The target was chorismate lyase from Thermobifida.

Target sequence: MDLCSRSGPAEFADPATRRLVEHTGSTTELLEQWTGQPLTVRVLRQSRHPAPAFCRSVADLLRLDRDAQLVVRRSELAAPNGAPVSRNTVVAGLPADPRLAAALADLAQPLGRTLAPHAADFARELVASGRSPWHRETGGRRADRGRAVWRGYLLRSRGVPVAYVEERFDPSLVDAS

Starting minibinder sequence: MTKKEKAIEELEEIIKNYPDSQKKLQEYLESGDIDILLDLPYDEFGLSNFDLKGFRDYVEEEYDND

In silico complex, binder last:
């Protein structure tokens, strides 16, 4: 079975964008520093899905069997005025690492915060980044034509991938050029 | 069956009950515009940008993997 084509990280011209994409610490803390505002998580949906079997999928990154189930968590980091600063997805195979499962059960805190007591047990590895559409609340019409920067990283425990995390950032804060 | 055909069949099965998503897949396949594919309603399918870019790479590239 051949490896699929390239899906590695994209290149970005803006140094601040590169710093964000390559950041290995808390994204929440970094974005709070950038915006000067406290950010809160809103979990929009957490559900189970069959793992897609096609090559270069998240299931492949997580080394999951073709019959595996995934938990998928969609969330936003929001400013005090309710505007999303980032939109985030966490994917894990079921059964999940117990520490991760406990963190996913907490709908009130960002994943990175609930995993902080275990931070030495997990390593982040950037695996992809790019640009994607960002829709604002204007009836599906885009406010500017910009694109959101996104990044995806694996969370590993003792070399074993346990989750995939994808973060997408408000184009007004993060320059996609 | 080619890797491309398998990938298309897989995504078609995932979205089989979602006519709007089926239209978006068809529009993507005709135009090559990844933004159409990245606009699928992720919540219904458990798919990420990584999954959809991986799918695009499979559909748009031959076995050479340039």
């Amino acid at each position: 079975m051949d490896l699929c084509s390239r899906s590695g990280p994209a290149e970005f011209a803006d140094p601040a964008t590169r710093r964000l994409v390559e950041h290995t610490g808390s994204t929440t803390e970094l974005l709070e520093q950038w915006t000067g505002q406290p950010l809160t998580v809103r979990v929009l949906r957490q559900s189970r899905h069959p793992a897609p079997a096609f090559c270069r999928s998240v299931a492949d990154l997580l080394r999951l069997d073709r019959d595996a189930q995934l938990v998928v968590r969609r969330s936003e980091l929001a400013a005090p005025n309710g505007a999303p600063v980032s939109r985030n997805t966490v994917v894990a195979g079921l059964p999940a690492d117990p520490r991760l499962a406990a963190a996913l059960a907490d709908l009130a805190q960002p994943l990175g915060r609930t995993l902080a007591p275990h931070a030495a047990d997990f390593a982040r590895e950037l695996v992809a980044s790019g640009r994607s559409p960002w829709h604002r609340e204007t009836g599906g019409r885009r406010a500017d034509r910009g694109r959101a920067v996104w990044r995806g990283y694996l969370l590993r425990s003792r070399g074993v991938p346990v989750a995939y995390v994808e973060e997408r950032f408000d184009p007004s804060l993060v320059d996609a050029s | 069956m080619t890797k491309k055909e398998k990938a298309i069949e897989e995504l078609e099965e995932i979205i089989k009950n979602y006519p709007d998503s089926q239209k978006k897949l068809q529009e993507y396949l005709e135009s090559g515009d990844i933004d159409i594919l990245l606009d699928l309603p992720y919540d219904e399918f458990g798919l990420s940008n990584f999954d959809l870019k991986g799918f695009r790479d499979y559909v748009e590239e031959e076995y050479d993997n340039d």

All structures and binding outcomes described here were predicted by a computational model, and none was measured.

## Round 1: L47Q

The model's guess was that L47Q greatly weakened binding. In the starting design, which served as the first reference, binder loop residue L47 rested against target P52 and made a backbone hydrogen bond to target R74. With glutamine, no reliable complex emerged. Glutamine has the same backbone, so the trouble presumably lay in its polar side chain.

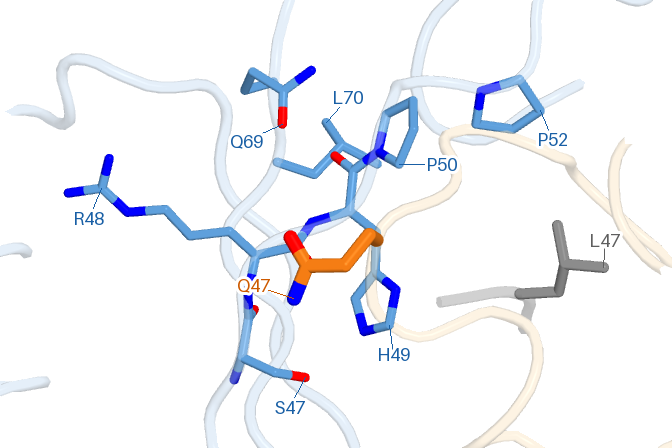
L47Q is overlaid on the earlier pose, with the old side chain gray, the new one orange, and target residues including H49, P50 and P52 blue. Here and below, any dashes link polar atoms that lie close in one sampled model; a bond that most other predictions lack is treated as absent in the text.

## Round 2: D57K

Note on D57K: predicted binding went down sharply. D57, in binder helix 4, had touched target S5, whereas the lysine variant could not be placed with confidence. The substitution reversed a charge, but that modest contact did not explain so large a loss.

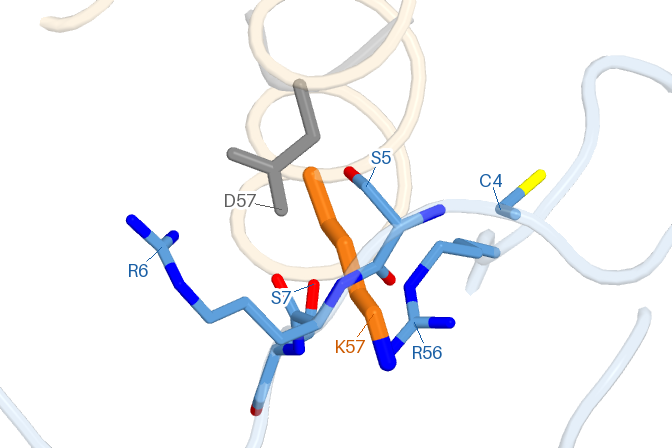
D57K is overlaid on the earlier pose beside target S5, R6 and R56.

## Round 3: N49R and F55L

The sequence containing N49R and F55L was predicted to bind more loosely. In binder helix 4, R49 kept asparagine's contacts with target W150 and E166 but touched target S132 without the former hydrogen bond. Binder L55 still met target F54. The binder shifted, gaining helix 1 contacts while its D35 lost a salt bridge to target R147 and its D39 a hydrogen bond to target H135. Neither substitution could be blamed alone.

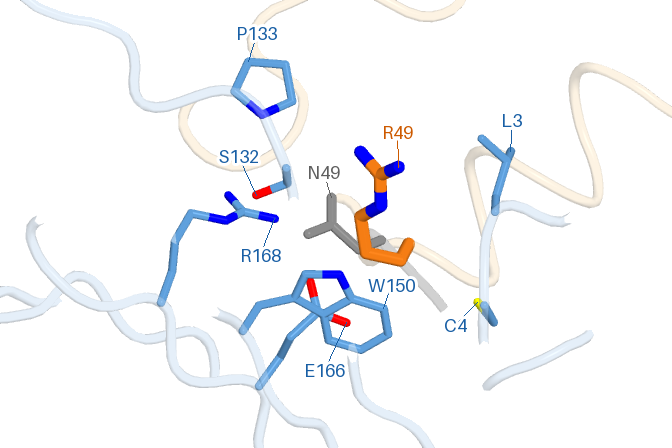
N49R is shown with target S132, W150, E166 and R168.

## Round 4: F45W

Per the model, F45W probably left recognition of the target about the same. Both rings at this binder loop position only grazed target H49, so the added bulk apparently had little to engage. A few contacts changed elsewhere, and the starting design remained the reference.

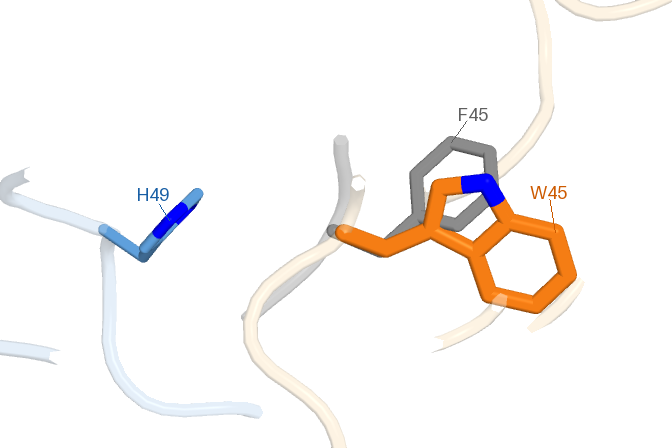
F45W is shown beside target H49.

## Round 5: F50E

If the binder underwent F50E, its complex was expected to form far less readily. F50, in binder helix 4, had nestled among target R56, S57, V58, L61, A128 and Y164, with a backbone hydrogen bond to target E166. Glutamate gave no dependable arrangement, plausibly because burying a charge among largely nonpolar side chains is costly.

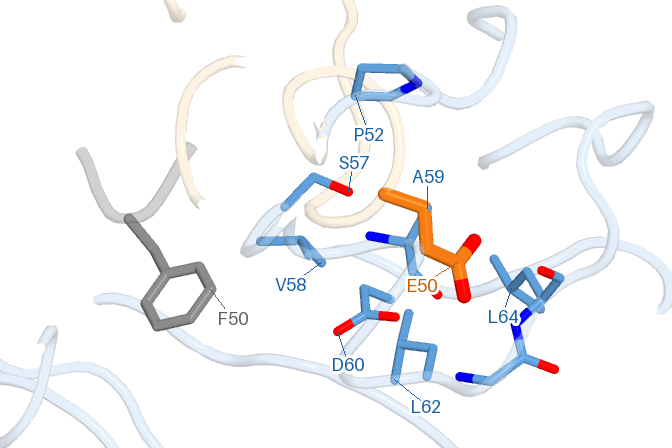
F50E is overlaid on the earlier pose near target S57, V58 and D60.

## Round 6: L47F

The prediction for L47F was much weaker binding. Leucine's contacts with target P52 and R74 gave way to an uncertain placement of the binder. Since both glutamine and phenylalanine fared badly, this loop position seemed to need leucine's size and shape, with hydrophobicity alone insufficient.

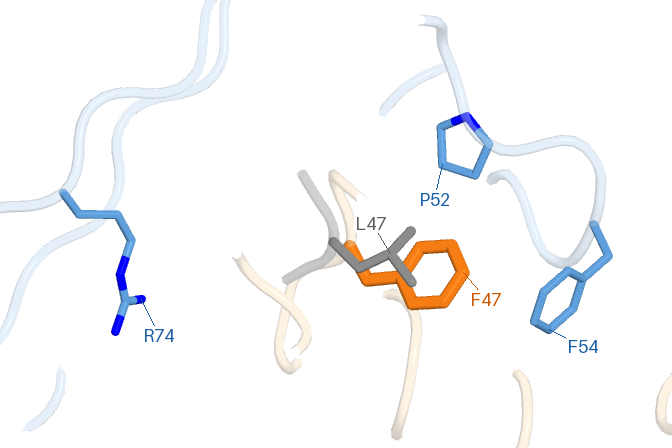
L47F is shown with target P52, F54 and R74.

## Round 7: D51F

With D51F, computed binding fell steeply. D51, in binder helix 4, had lain against target S57 and V58 and hydrogen-bonded to the V58 backbone. A phenylalanine side chain cannot make that bond, which may be why the model found no convincing complex.

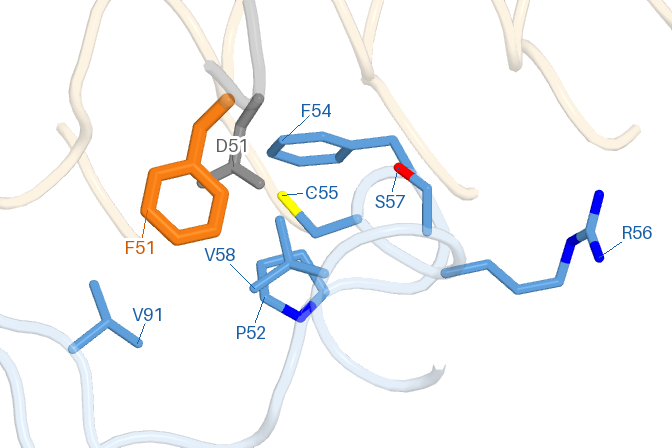
D51F is shown with target C55, R56, S57 and V58.

## Round 8: F50L and D57Q

The sequence containing F50L and D57Q was predicted to bind more tightly, and it became the reference. Binder L50 covered less of the target than phenylalanine had, but stayed against S57, V58 and Y164, with backbone hydrogen bonds to target S57 and E166. Binder Q57 gave up aspartate's contact with target S5 and only brushed target L3.

The binder shifted, bringing its helix 1 residues K6 and A7 onto target F54 and letting its E10 hydrogen-bond to that residue's backbone, while its L47 left target P52. The smaller leucine may have allowed this reseating, but the two substitutions were not tested separately.

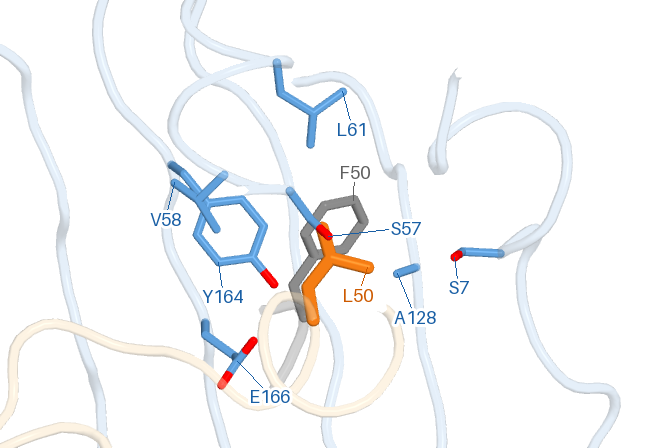
F50L is shown with target S57, V58, L61, A128, Y164 and E166.

## Round 9: N49L

Per the model, N49L probably enhanced recognition of the target, and it was carried into the reference. Binder N49 had touched target W150 and E166, hydrogen-bonding to E166 through both side chain and backbone. Leucine gave up the side-chain bond, kept the rest and also reached target S132 and R168.

Even charged residues have nonpolar stems, and covering these and the tryptophan ring may have been worth more than a hydrogen bond. The gain came although binder L38 left target P133 and binder E44 lost a salt bridge to target R74.

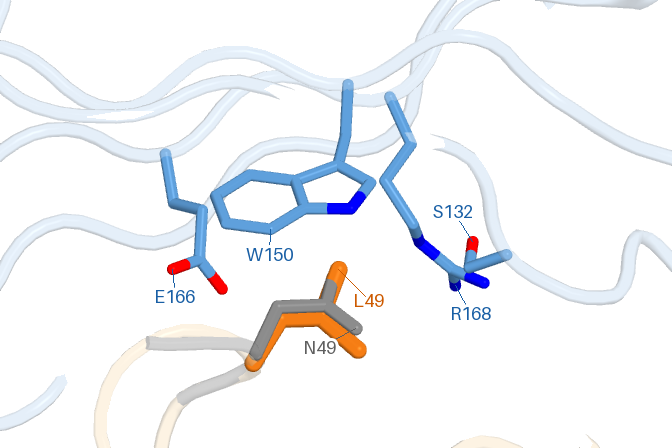
N49L is shown among target S132, W150, E166 and R168.

## Round 10: D51E

Once the binder underwent D51E, its complex was expected to form less readily. Binder D51 had touched target C55 and V58 and hydrogen-bonded to the backbone of target S57 and V58. Glutamate held only V58, and the binder moved, parting its K53 from target W150 and its F55 from target C55. The charge was unchanged, so the extra methylene was the likely problem.

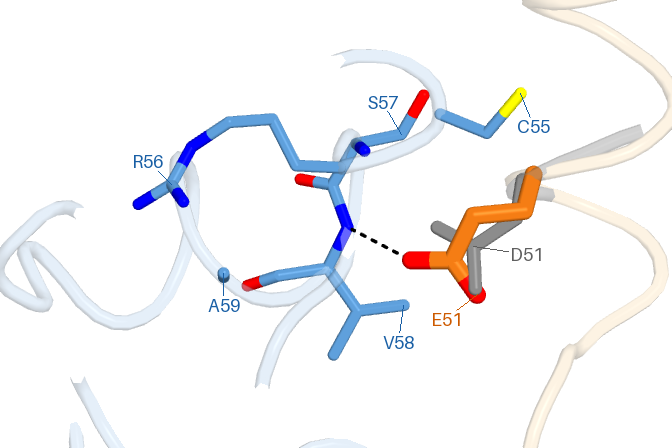
D51E is shown with target C55, S57 and V58.

## Round 11: F45R

The model's guess was that F45R weakened binding severely. Where phenylalanine had skimmed target H49, arginine brought a positive charge near target R168. Repulsion was a reasonable explanation, consistent with uncharged tryptophan being tolerated earlier. A new contact between binder L47 and target C55 did not compensate.

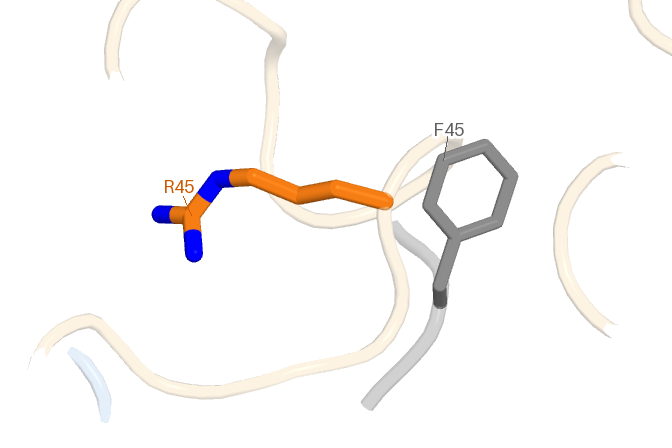
F45R is shown with the old binder overlaid on the new pose and no target residue near enough to draw.

## Round 12: Y42F

Note on Y42F: modelled binding went far down. In the reference, binder loop residue Y42 hydrogen-bonded to target R168, while the variant had no trustworthy placement. Phenylalanine lacks only tyrosine's hydroxyl, which suggested that this group helped anchor the loop.

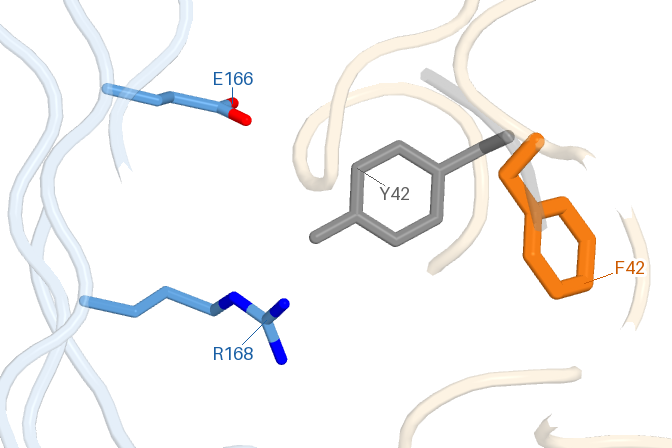
Y42F is shown with target E166 and R168.

## Round 13: L49N and D51E

The sequence containing L49N and D51E was predicted to bind far more loosely. Binder N49 regained its side-chain hydrogen bond to target E166 but lost leucine's reach to target S132 and R168. Binder E51 merely touched target V58, without aspartate's hydrogen bonds, and binder helix 3 lost contacts, including the salt bridge to target R147. The drop exceeded that for D51E alone, supporting the value of L49.

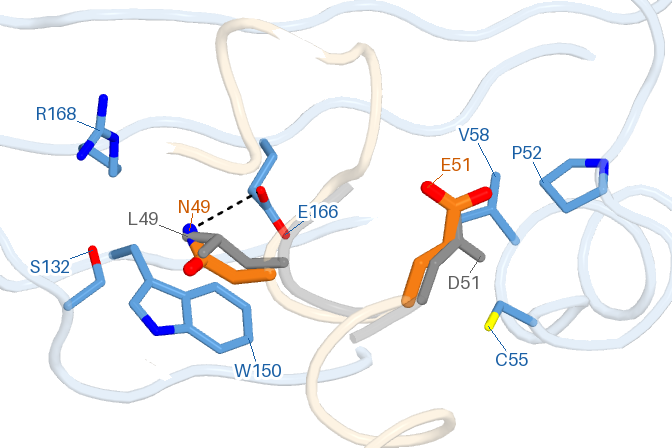
L49N and D51E are shown with target C55, V58, S132, W150, E166 and R168.

## Round 14: L50W

Per the model, L50W probably impaired recognition of the target greatly. Tryptophan kept target S57 and reached target L61, V127 and A128, but lost leucine's contacts with target V58 and Y164 and the backbone hydrogen bond to target E166. The binder shifted, suggesting that the ring was too large to sit where leucine or phenylalanine had.

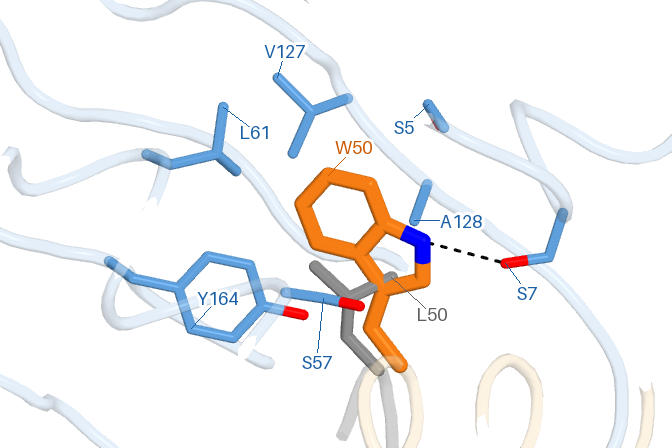
L50W is shown with target S57, L61, V127, A128 and Y164.

## Round 15: D51K

If the binder underwent D51K, its complex was expected to form much less readily. Aspartate's hold on the backbone of target S57 and V58 gave way to no clear binding mode. Lysine is longer and cannot accept hydrogen bonds from backbone amides. Together with the phenylalanine and glutamate results, this pointed to a need for a short acceptor.

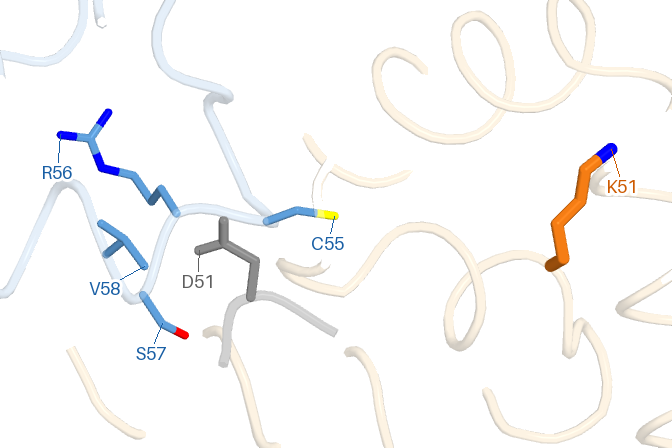
D51K is overlaid on the earlier pose beside target C55, R56, S57 and V58.

## Round 16: K3M and L49Q

The prediction for K3M with L49Q was much weaker binding. In binder helix 1, K3 had hardly reached target F54, and methionine made no lasting contact. Binder Q49 kept all of leucine's target partners, yet the binder moved. Its helix 3 lost contacts with target S132, P133 and R147, while its D43 gained a salt bridge to target R168. A polar residue at 49 may have suited the site less well, but K3M could also have contributed.

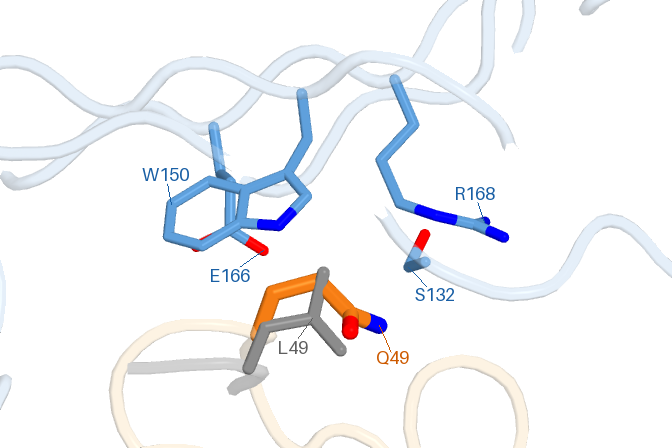
L49Q is shown among target S132, W150, E166 and R168.

## Round 17: L50Q

With L50Q, predicted binding dropped sharply. Binder L50 had sat against target S57, V58 and Y164, and with glutamine the model could not settle on a complex. Since neutral glutamine fared badly, as glutamate had, polarity itself seemed unwelcome here.

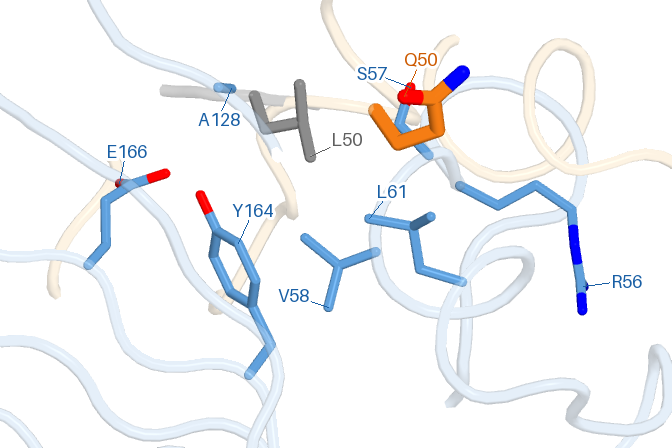
L50Q is overlaid on the earlier pose among target S57, V58, L61 and Y164.

## The final design and what the target wanted

The best design was the reference from round 9, carrying N49L, F50L and D57Q, and it was predicted to bind far better than the start.

Final sequence: MTKKEKAIEELEEIIKNYPDSQKKLQEYLESGDIDILLDLPYDEFGLSLLDLKGFRQYVEEEYDND

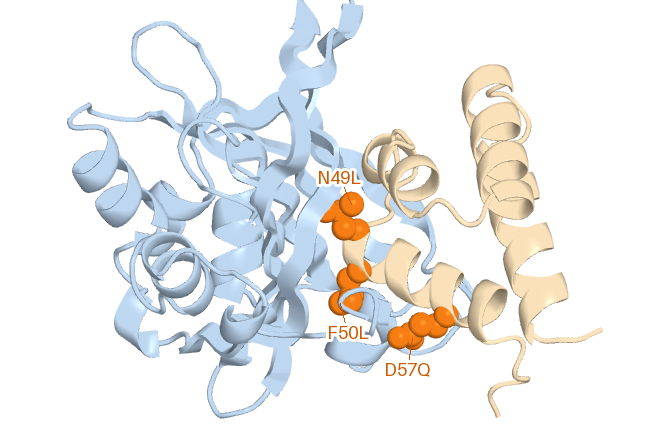
The whole final complex is shown with the target pale blue, the binder pale orange and the side chains changed by N49L, F50L and D57Q as orange spheres.

The predictions favored an interface centered on binder positions 49 to 51. Position 49 did best with leucine against target S132, W150, E166 and R168. Position 50 called for a moderately sized hydrophobic side chain against target V58 and Y164, and both positions hydrogen-bonded to target E166 through their backbones. Position 51 favored aspartate, whose short side chain met the backbone of target S57 and V58.

In the binder loop, the predictions favored keeping the Y42 hydroxyl for target R168, and L47 mattered at least in the starting pose. Binder K6, A7 and E10 gathered around target F54, while binder D35, D39 and D43 paired with target R147, H135 and R74, respectively, although none of these was tested by substitution.

The changes to avoid, according to the predictions, were polar or oversized residues at binder position 50, longer or bulkier ones at 51, glutamine or phenylalanine at 47, positive charge at 45 or 57, and probably polar replacements for L49.